The nanobody in this tutorial covers a patch of strands, the loops beside them, the edge of a helix and the C-terminal tail of its target, a MoaD/ThiS family protein from Clostridia. Every structure here is computed, and every verdict on binding comes from a prediction about the interface, with nothing measured.

Target: MDIHVKLYGLLRRYGNENGGITLHMVSGITVQDVLNELKIPKGLYALTVVNGSVVKPETKLEEDKIEIIVYPPVNGG

Starting nanobody: QVQLQESGGGLVQAGGSLRLSCAASGNISSLEPMGWYRQAPGKEREFVAAIPDGGRTPYADSVKGRFTISRDNAKNTVYLQMNSLKPEDTAVYYCASFDSGYWGQGTQVTVSS

Predicted structure:
């Protein structure tokens, strides 16, 4: 499966230039597996969005083409 | 620095509509990923909607089909169109900038039955 990950704010440092990165992973993995692959610590992200839908990190990725957008917390630092 | 100013809140009867605006100023891109959160009395602030720099706009399940987030890049303004309002939508609504990490001051929405 092709997974395009977009990272905002401070999370950009875990991706390629401009916070985008494309991964090729097996089907049946979770959003948390993707976050672990990128080495994003728990607590550094607030919202995970898969193909426009807000999901929990435990959500399984079942589509062939996946966009994941990860939003940081907005608590002023 | 970034400043976010919400407006458009008020008192409305159940079933009514309101449009919130969030005007952004300062050192902020017109493509800044933005969003709306809300906080009801005695509850934690909860996600409502986001608008990324491109692509689909996510919504909380409780507002899907009733609320629409949009932006006017020329005015550096993000909107939240709220239709079919319910008393449980009563809250202070906050605009947020995800890249720069700022909140607005909030605007009160009160929905009476």
């Amino acid at each position: 499966m092709d997974i395009h990950v977009k990272l905002y704010g401070l999370l950009r440092r875990y991706g390629n230039e401009n916070g985008g990165i494309t991964l090729h992973m097996v089907s049946g993995i979770t959003v948390q597996d993707v976050l672990n692959e990128l080495k994003i610590p728990k607590g550094l992200y607030a919202l995970t969005v898969v193909n426009g839908s807000v999901v929990k990190p435990e959500t399984k990725l079942e589509e062939d083409k996946i966009e994941i957008i990860v939003y940081p917390p907005v608590n002023g630092g | 620095q970034v400043q976010l100013q919400e407006s458009g809140g008020g008192l409305v009867q159940a079933g009514g509509s309101l449009r919130l605006s969030c005007a952004a100023s300062g050192n902020i891109s017109s493509l800044e990923p933005m969003g709306w959160y809300r906080q009801a009395p005695g509850k934690e602030r909860e996600f409502v909607a986001a608008i990324p720099d491109g692509g689909r706009t996510p919504y909380a399940d409780s507002v899907k089909g009733r609320f629409t987030i949009s932006r006017d890049n020329a005015k550096n303004t993000v909107y939240l169109q709220m239709n079919s309002l319910k008393p449980e939508d009563t809250a202070v609504y906050y605009c947020a900038s995800f890249d720069s990490g700022y909140w607005g001051q909030g605007t009160q929405v009160t929905v009476s039955s």

Residues are numbered sequentially along each chain, without an antibody numbering scheme. Each round makes one or more swaps in the binder and compares the result with the baseline, the best design so far.

## Round 1

Q: The binder's Pro52, in CDR2, rests on target Tyr8. In CDR3, Phe98 lies against target Tyr71, Pro72 and Val74, and Tyr102 grazes Val74. What do P52R, F98E and Y102L do?

A: Predicted affinity is far lower, and the baseline stays. The model cannot place the variant reliably. Putting charges into two nonpolar contacts is a plausible cause, though the swaps cannot be judged separately.

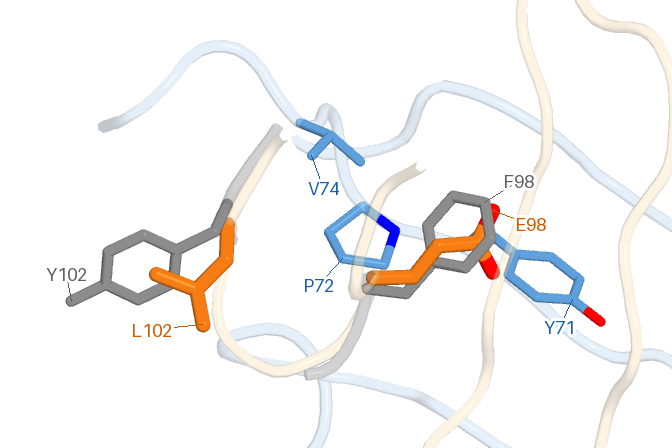
F98E and Y102L, laid onto the earlier pose, near target Tyr71, Pro72 and Val74, with old side chains gray, new ones orange and target residues blue. The close-ups each come from a single predicted structure, whose polar contacts are dashed; the description keeps to bonds found in a majority of the models.

## Round 2

Q: Binder Phe98 covers target Tyr71, Pro72 and Val74, while Gly101, also in CDR3, just brushes target Val74 and Gly76. How does the design fare with F98L and G101H?

A: It underperforms badly in silico and is dropped. No dependable pose emerges. Leucine may cover the patch less well than a flat ring, or histidine may crowd the target's tail.

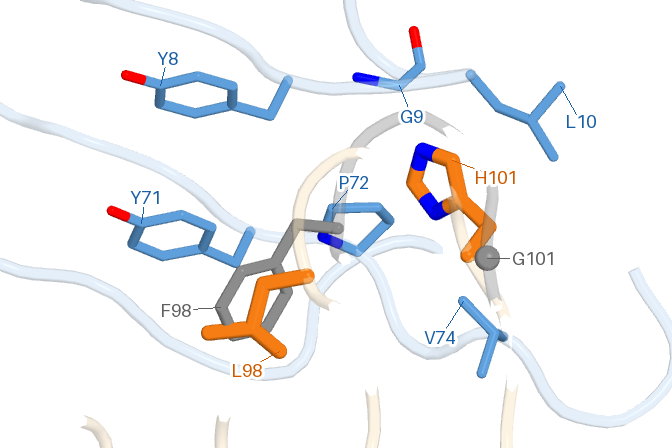
F98L and G101H with target Tyr8, Tyr71, Pro72 and Val74.

## Round 3

Q: Asp99, in the binder's CDR3, hydrogen-bonds to the backbone of target Gly9 and forms a salt bridge with Arg12, in the target's helix. What follows from D99E?

A: A predicted gain, and Glu99 joins the baseline. It makes the same hydrogen bond and salt bridge, so the contacts alone do not explain the improvement.

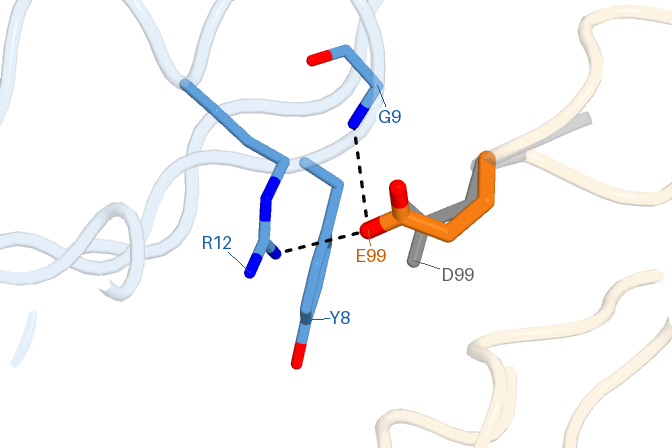
D99E with target Tyr8, Gly9 and Arg12.

## Round 4

Q: Arg56, in CDR2, hydrogen-bonds to the backbone of target Asn51 and leans on Asn51 and Gly52. Ala96, in CDR3, touches target Val74. What happens with R56Y and A96W?

A: The pair is predicted to destabilize the complex severely and is discarded. The binder's position becomes uncertain. Tryptophan may be too big for alanine's space, and tyrosine may fail to replace arginine's hydrogen bond.

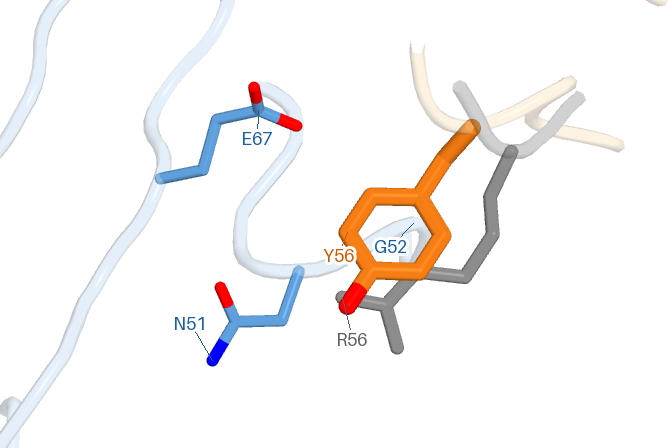
R56Y with target Asn51, Gly52 and Glu67.

## Round 5

Q: The binder's Pro33, in CDR1, sits against target Tyr8, and Pro58, in CDR2, against target Val49. How do P33W and P58F change the prediction?

A: The variant is much less likely to bind, by the model, so both prolines stay. It has no trustworthy pose. These compact residues may occupy spaces too tight for aromatic rings, or help shape their loops.

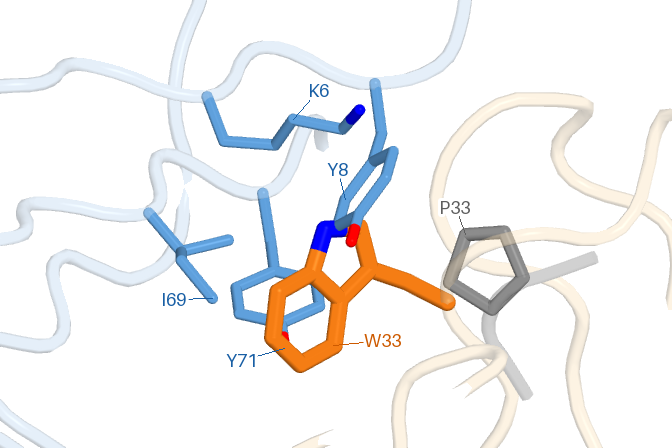
P33W, laid onto the earlier pose, with target Lys6, Tyr8, Ile69 and Tyr71.

## Round 6

Q: Binder Phe98 meets target Tyr71, Pro72 and Val74. In the current baseline, Gly101 makes backbone hydrogen bonds with the backbone of target Asn75 and Gly76. What comes of F98Y and G101D?

A: Predicted affinity is higher, and both swaps carry forward. Tyr98 keeps the ring's contacts. Asp101 rests on target Asn75, hydrogen-bonds through its side chain to the backbone of Asn75 and Gly76, and keeps the backbone link to Gly76. A carboxylate suits exposed backbone NH groups and may steady the tail, although tyrosine could also contribute.

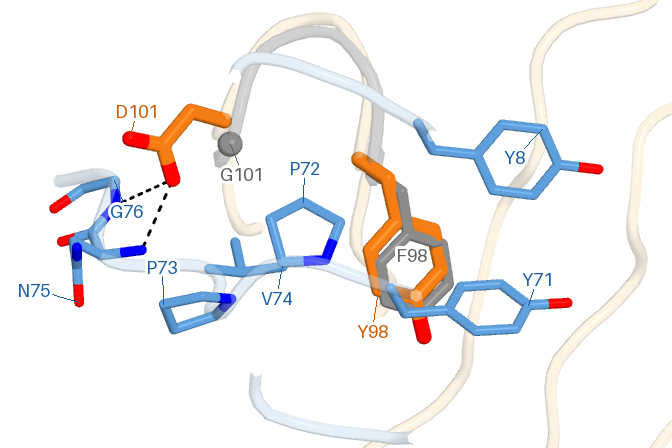
F98Y and G101D with target Tyr71 and the tail from Pro72 to Gly76.

## Round 7

Q: Asp53, in CDR2, forms a salt bridge with target Lys6 and lies against Tyr8, hydrogen-bonding to it through both backbone and side chain. Ser97, in CDR3, skims target Val74. What do D53S and S97Q bring?

A: A large predicted loss, which leaves the baseline unchanged. The model finds no convincing arrangement. Serine may offer target Tyr8 too little contact, or the longer glutamine may disturb CDR3.

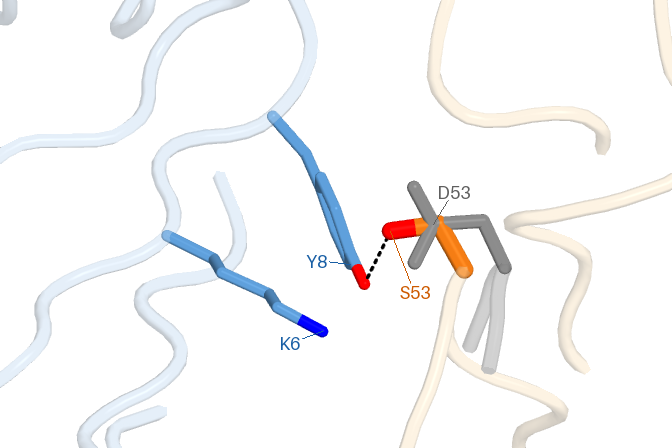
D53S with target Lys6 and Tyr8.

## Round 8

Q: Tyr59, in the binder's CDR2, makes only glancing contact with target Val54. What is the effect of Y59D?

A: Predicted affinity is about the same, and Tyr59 is kept. Aspartate is just as marginal a neighbour of target Val54, which suggests that this side chain contributes little to the interface.

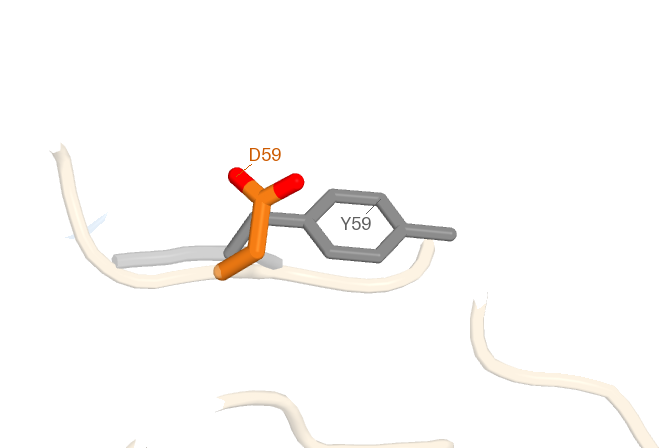
Y59D, with no target residue close enough to be drawn.

## Round 9

Q: Binder Pro52 touches target Tyr8 and Ile69, Glu99 engages target Gly9 and Arg12, and Asp101 hydrogen-bonds to target Asn75 and Gly76. How do P52T, E99D and D101G fare?

A: They underperform heavily in silico, and none is kept. No pose is credible. Two swaps undo changes from earlier predicted gains, and threonine may fit target Tyr8 less well than proline.

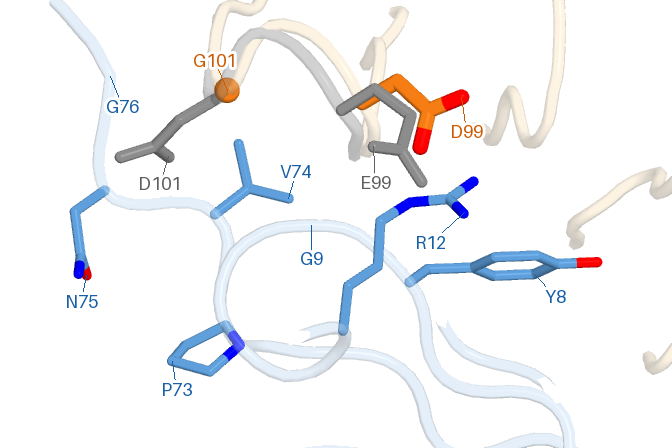
D101G and E99D, laid onto the earlier pose, with target Gly9, Arg12, Asn75 and Gly76.

## Round 10

Q: Binder Pro33 rests on target Tyr8, and Asp101 holds the backbone of target Asn75 and Gly76. What results from P33I with D101G?

A: Predicted affinity falls steeply, and the baseline stands. The pose shifts, with Ile33 touching target Tyr8 and Tyr71 and Gly101 making a backbone hydrogen bond to target Val74. Binder Glu32 and Arg56 gain salt bridges to target Arg12 and Glu67. However, binder Ala50 leaves target Tyr71, and Asp53 loses its bridge to Lys6 and its backbone bond to Tyr8. The new contacts apparently cannot make up for the old fit.

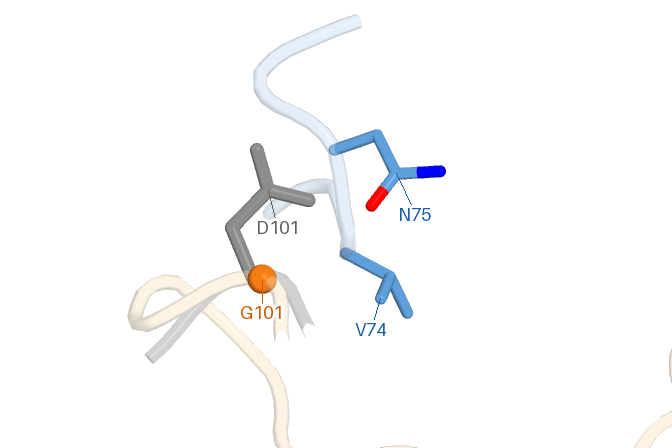
D101G with target Val74 and Asn75, the old binder laid onto the new pose.

## Round 11

Q: Gly54, in CDR2, only brushes target Lys6, and Tyr102, in CDR3, does the same to target Val74 and Gly76. What happens with G54Q and Y102Q?

A: The design is more likely to bind, by the model, and becomes the baseline. Both glutamines stay at the fringe, but binder Asp101 gains a hydrogen bond to the backbone of target Gly77. The benefit may be indirect, through a better fit of the tail, and cannot be assigned to either swap.

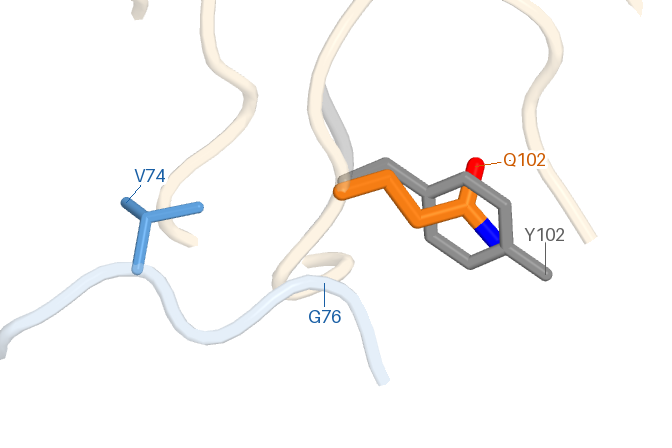
Y102Q with target Val74 and Gly76.

## Round 12

Q: Binder Pro52 lies on target Tyr8, Glu99 engages target Gly9 and Arg12, and Asp101 bonds to the tail from Asn75 to Gly77. What do P52N, E99D and D101G do?

A: They bring a predicted loss and are set aside. Asn52 touches and hydrogen-bonds to target Tyr8, Asp99 keeps both of glutamate's bonds, and binder Arg56 gains contacts with target Glu67 and Ile69. But Gly101 merely grazes the tail, and binder Asp53 loses its backbone bond to Tyr8. Releasing the tail is a likely contributor.

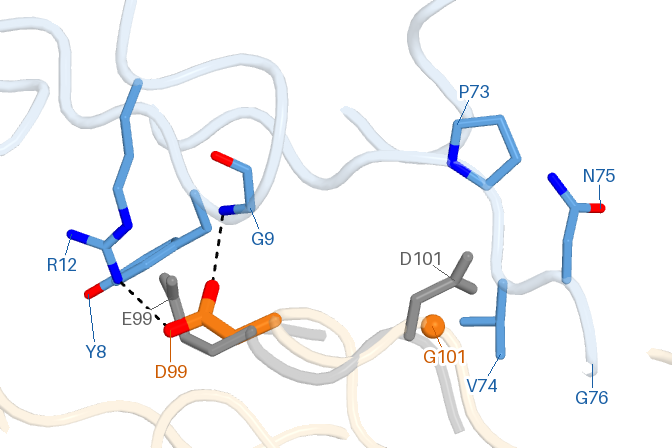
D101G and E99D with target Gly9, Arg12, Asn75 and Gly76.

## Round 13

Q: Binder Asp53 pairs with the charge of target Lys6, and both touches and hydrogen-bonds to Tyr8. How does D53T compare?

A: It performs about equally in silico, so Asp53 remains. Thr53 keeps the contacts with target Tyr8 but has no salt bridge, and binder Arg56 slips off target Gly52. The bridge to Lys6 therefore seems dispensable, perhaps because water competes for exposed charges.

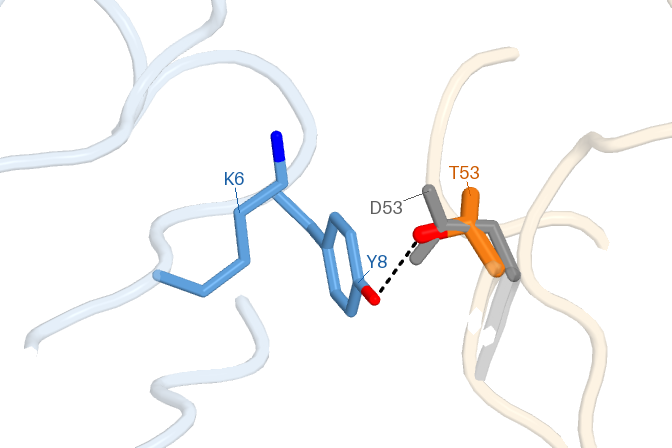
D53T with target Lys6 and Tyr8.

## Round 14

Q: Binder Pro52 contacts target Tyr8, Arg56 holds the target's Asn51–Gly52 loop, and Tyr98 covers target Tyr71, Pro72 and Val74. What follows from P52I, R56P and Y98A?

A: The trio is predicted to destabilize the complex greatly and is rejected. The model cannot settle on a placement. Alanine removes a broad ring and proline cannot donate arginine's hydrogen bond, but any of the swaps could be responsible.

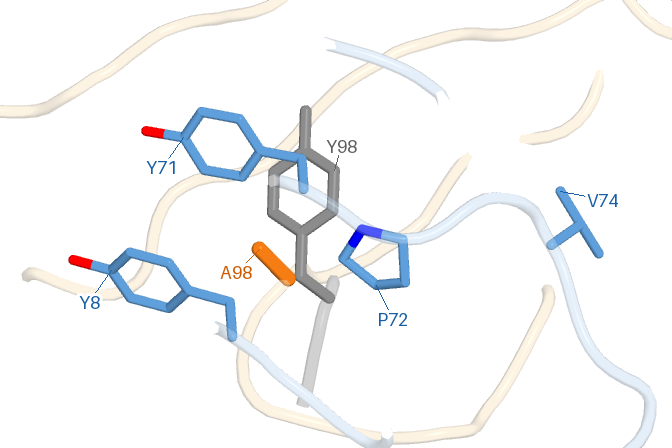
Y98A with target Tyr8, Tyr71, Pro72 and Val74.

## Round 15

Q: Binder Asp53 engages target Lys6 and Tyr8, while Tyr98 lies across target Tyr71, Pro72 and Val74. What comes of D53Y and Y98H?

A: Predicted affinity is much lower, and neither swap is adopted. Tyr53 keeps contact and a backbone bond with target Tyr8 and reaches Arg12, but gives up the Lys6 bridge and the side-chain bond to Tyr8. His98 touches the same residues as tyrosine. Its smaller, more polar ring may suit them less well, or Tyr53 may be too bulky.

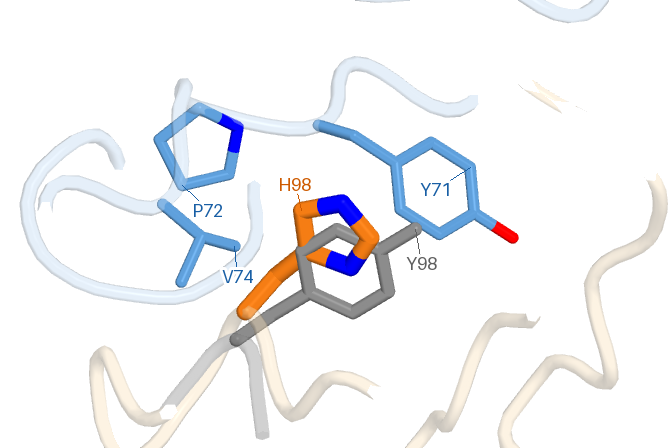
Y98H with target Tyr71, Pro72 and Val74.

## Round 16

Q: Binder Tyr59 skims target Val54, Glu99 bonds to the backbone of target Gly9 and bridges to Arg12, and Ser100, in CDR3, has no lasting target contact. How do Y59Q, E99N and S100Y fare?

A: The variant outperforms the baseline in silico and replaces it. Asn99 keeps the bond to target Gly9 and rests against Arg12 without a salt bridge. Gln59 stays marginal, and Tyr100 finds no steady partner. Binder Pro52 and Asp101 gain contact with target Ile69 and Gly77 respectively, while Asp53 loses its close fit against Tyr8 and Asp101 its backbone-to-backbone bond with Gly76. These trades do not clearly explain the gain.

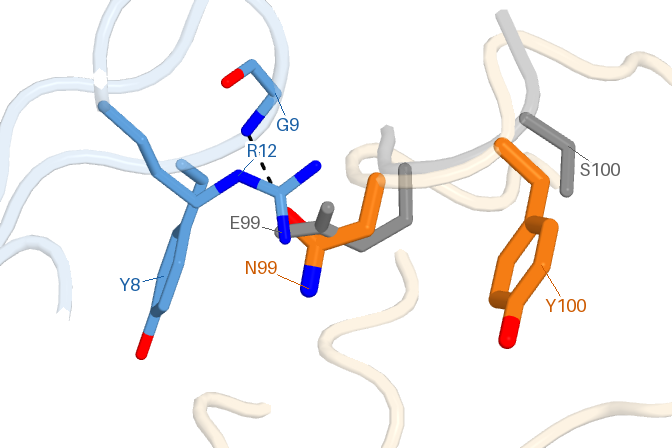
E99N and S100Y with target Tyr8, Gly9 and Arg12.

## Round 17

Q: Binder Pro33 sits on target Tyr8, and Arg56 hydrogen-bonds to the backbone of target Asn51 while touching Gly52. What do P33R and R56L bring?

A: By the model, binding is far less likely, so the baseline holds. The pose is left unresolved. A long, charged arginine may not fit beside target Tyr8, and leucine's side chain cannot hydrogen-bond to Asn51.

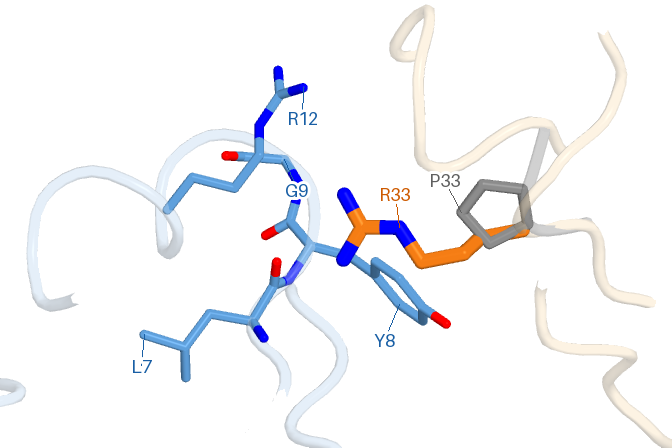
P33R, laid onto the earlier pose, with target Leu7, Tyr8, Gly9 and Arg12.

## Round 18

Q: The binder's Pro58 rests against Val49, on a strand of the target. What is the effect of P58M?

A: The predicted loss is large, and proline stays. Met58 touches target Val49 and also Tyr71, so the extra contact does not translate into a better prediction. Proline's compactness or rigidity probably matters, which would also fit the outcome with phenylalanine in round 5.

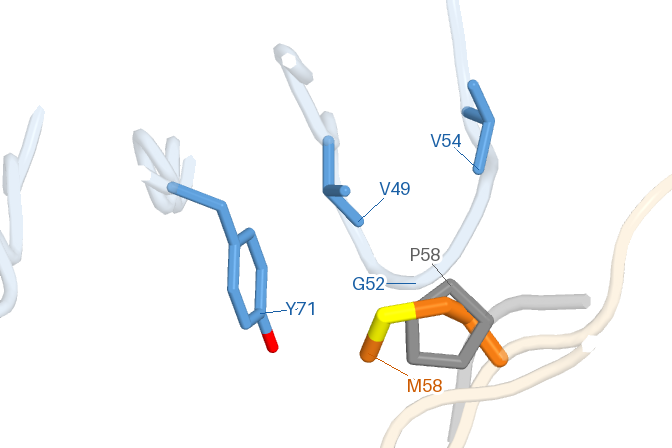
P58M with target Val49, Gly52, Val54 and Tyr71.

## Round 19

Q: Binder Asp101 lies along target Asn75, Gly76 and Gly77 and hydrogen-bonds to their backbone. How does D101E compare?

A: It is predicted to destabilize the complex sharply, and Asp101 is retained. Glu101 loses the tail bonds and touches target Leu10 instead. Binder Tyr37 gains contact with target Val74, but Ala96 loses its own, and Trp103 loses its hydrogen bond to the Val74 backbone. With the charge unchanged, the likely problem is that the extra methylene misplaces the carboxylate.

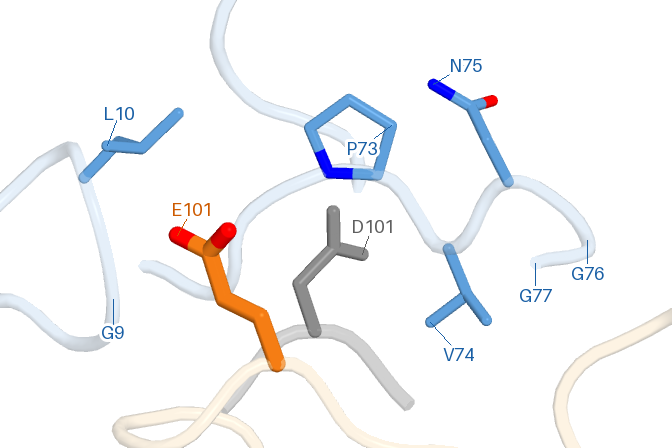
D101E with target Leu10 and the tail from Pro73 to Gly77.

## What the target wants

The best design overall comes from round 16. It carries G54Q, Y59Q, F98Y, D99N, S100Y, G101D and Y102Q relative to the start, has a confidently modelled interface, and has far higher predicted affinity.

Final nanobody: QVQLQESGGGLVQAGGSLRLSCAASGNISSLEPMGWYRQAPGKEREFVAAIPDQGRTPQADSVKGRFTISRDNAKNTVYLQMNSLKPEDTAVYYCASYNYDQWGQGTQVTVSS

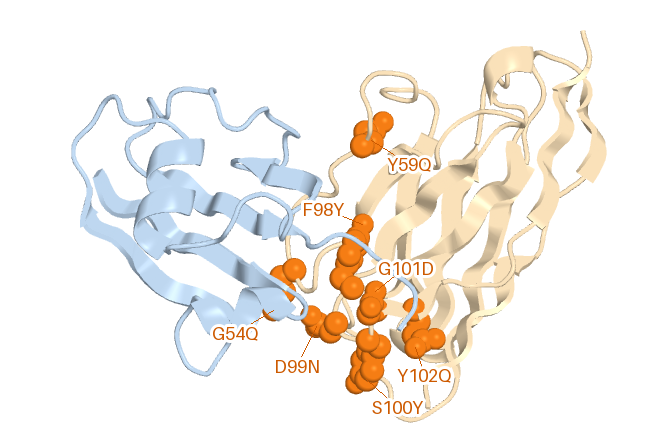
The whole final complex, with the target pale blue, the binder pale orange and the side chains that differ from the start as orange spheres.

The predictions favor a binder that holds the target's tail. Asp101 hydrogen-bonds to the backbone from target Asn75 to Gly77, while Ala96, Tyr98 and framework Trp103 surround target Val74. Position 98 does best with phenylalanine or tyrosine, lying across target Tyr71 and Pro72.

On the target's strands, the predictions favor compact side chains: Pro33 and Pro52 on Tyr8, Ala50 on Tyr71, and Pro58 on Val49. Framework Phe47 adds a nonpolar contact with target Leu47, and Arg56 bonds to the backbone of target Asn51.

At binder positions 53 and 99, small or mid-sized polar residues that hydrogen-bond to target Tyr8 and Gly9 are favored, and the salt bridges to Lys6 and Arg12 appear optional. Fringe positions 54, 59, 100 and 102 accept substitutions.

The predictions most clearly disfavor lengthening Asp101 to glutamate or replacing Pro58 with methionine. Variants that enlarge Pro33 or Ala96, replace Arg56, or put a smaller residue at position 98 also fare poorly, though those swaps always come with others.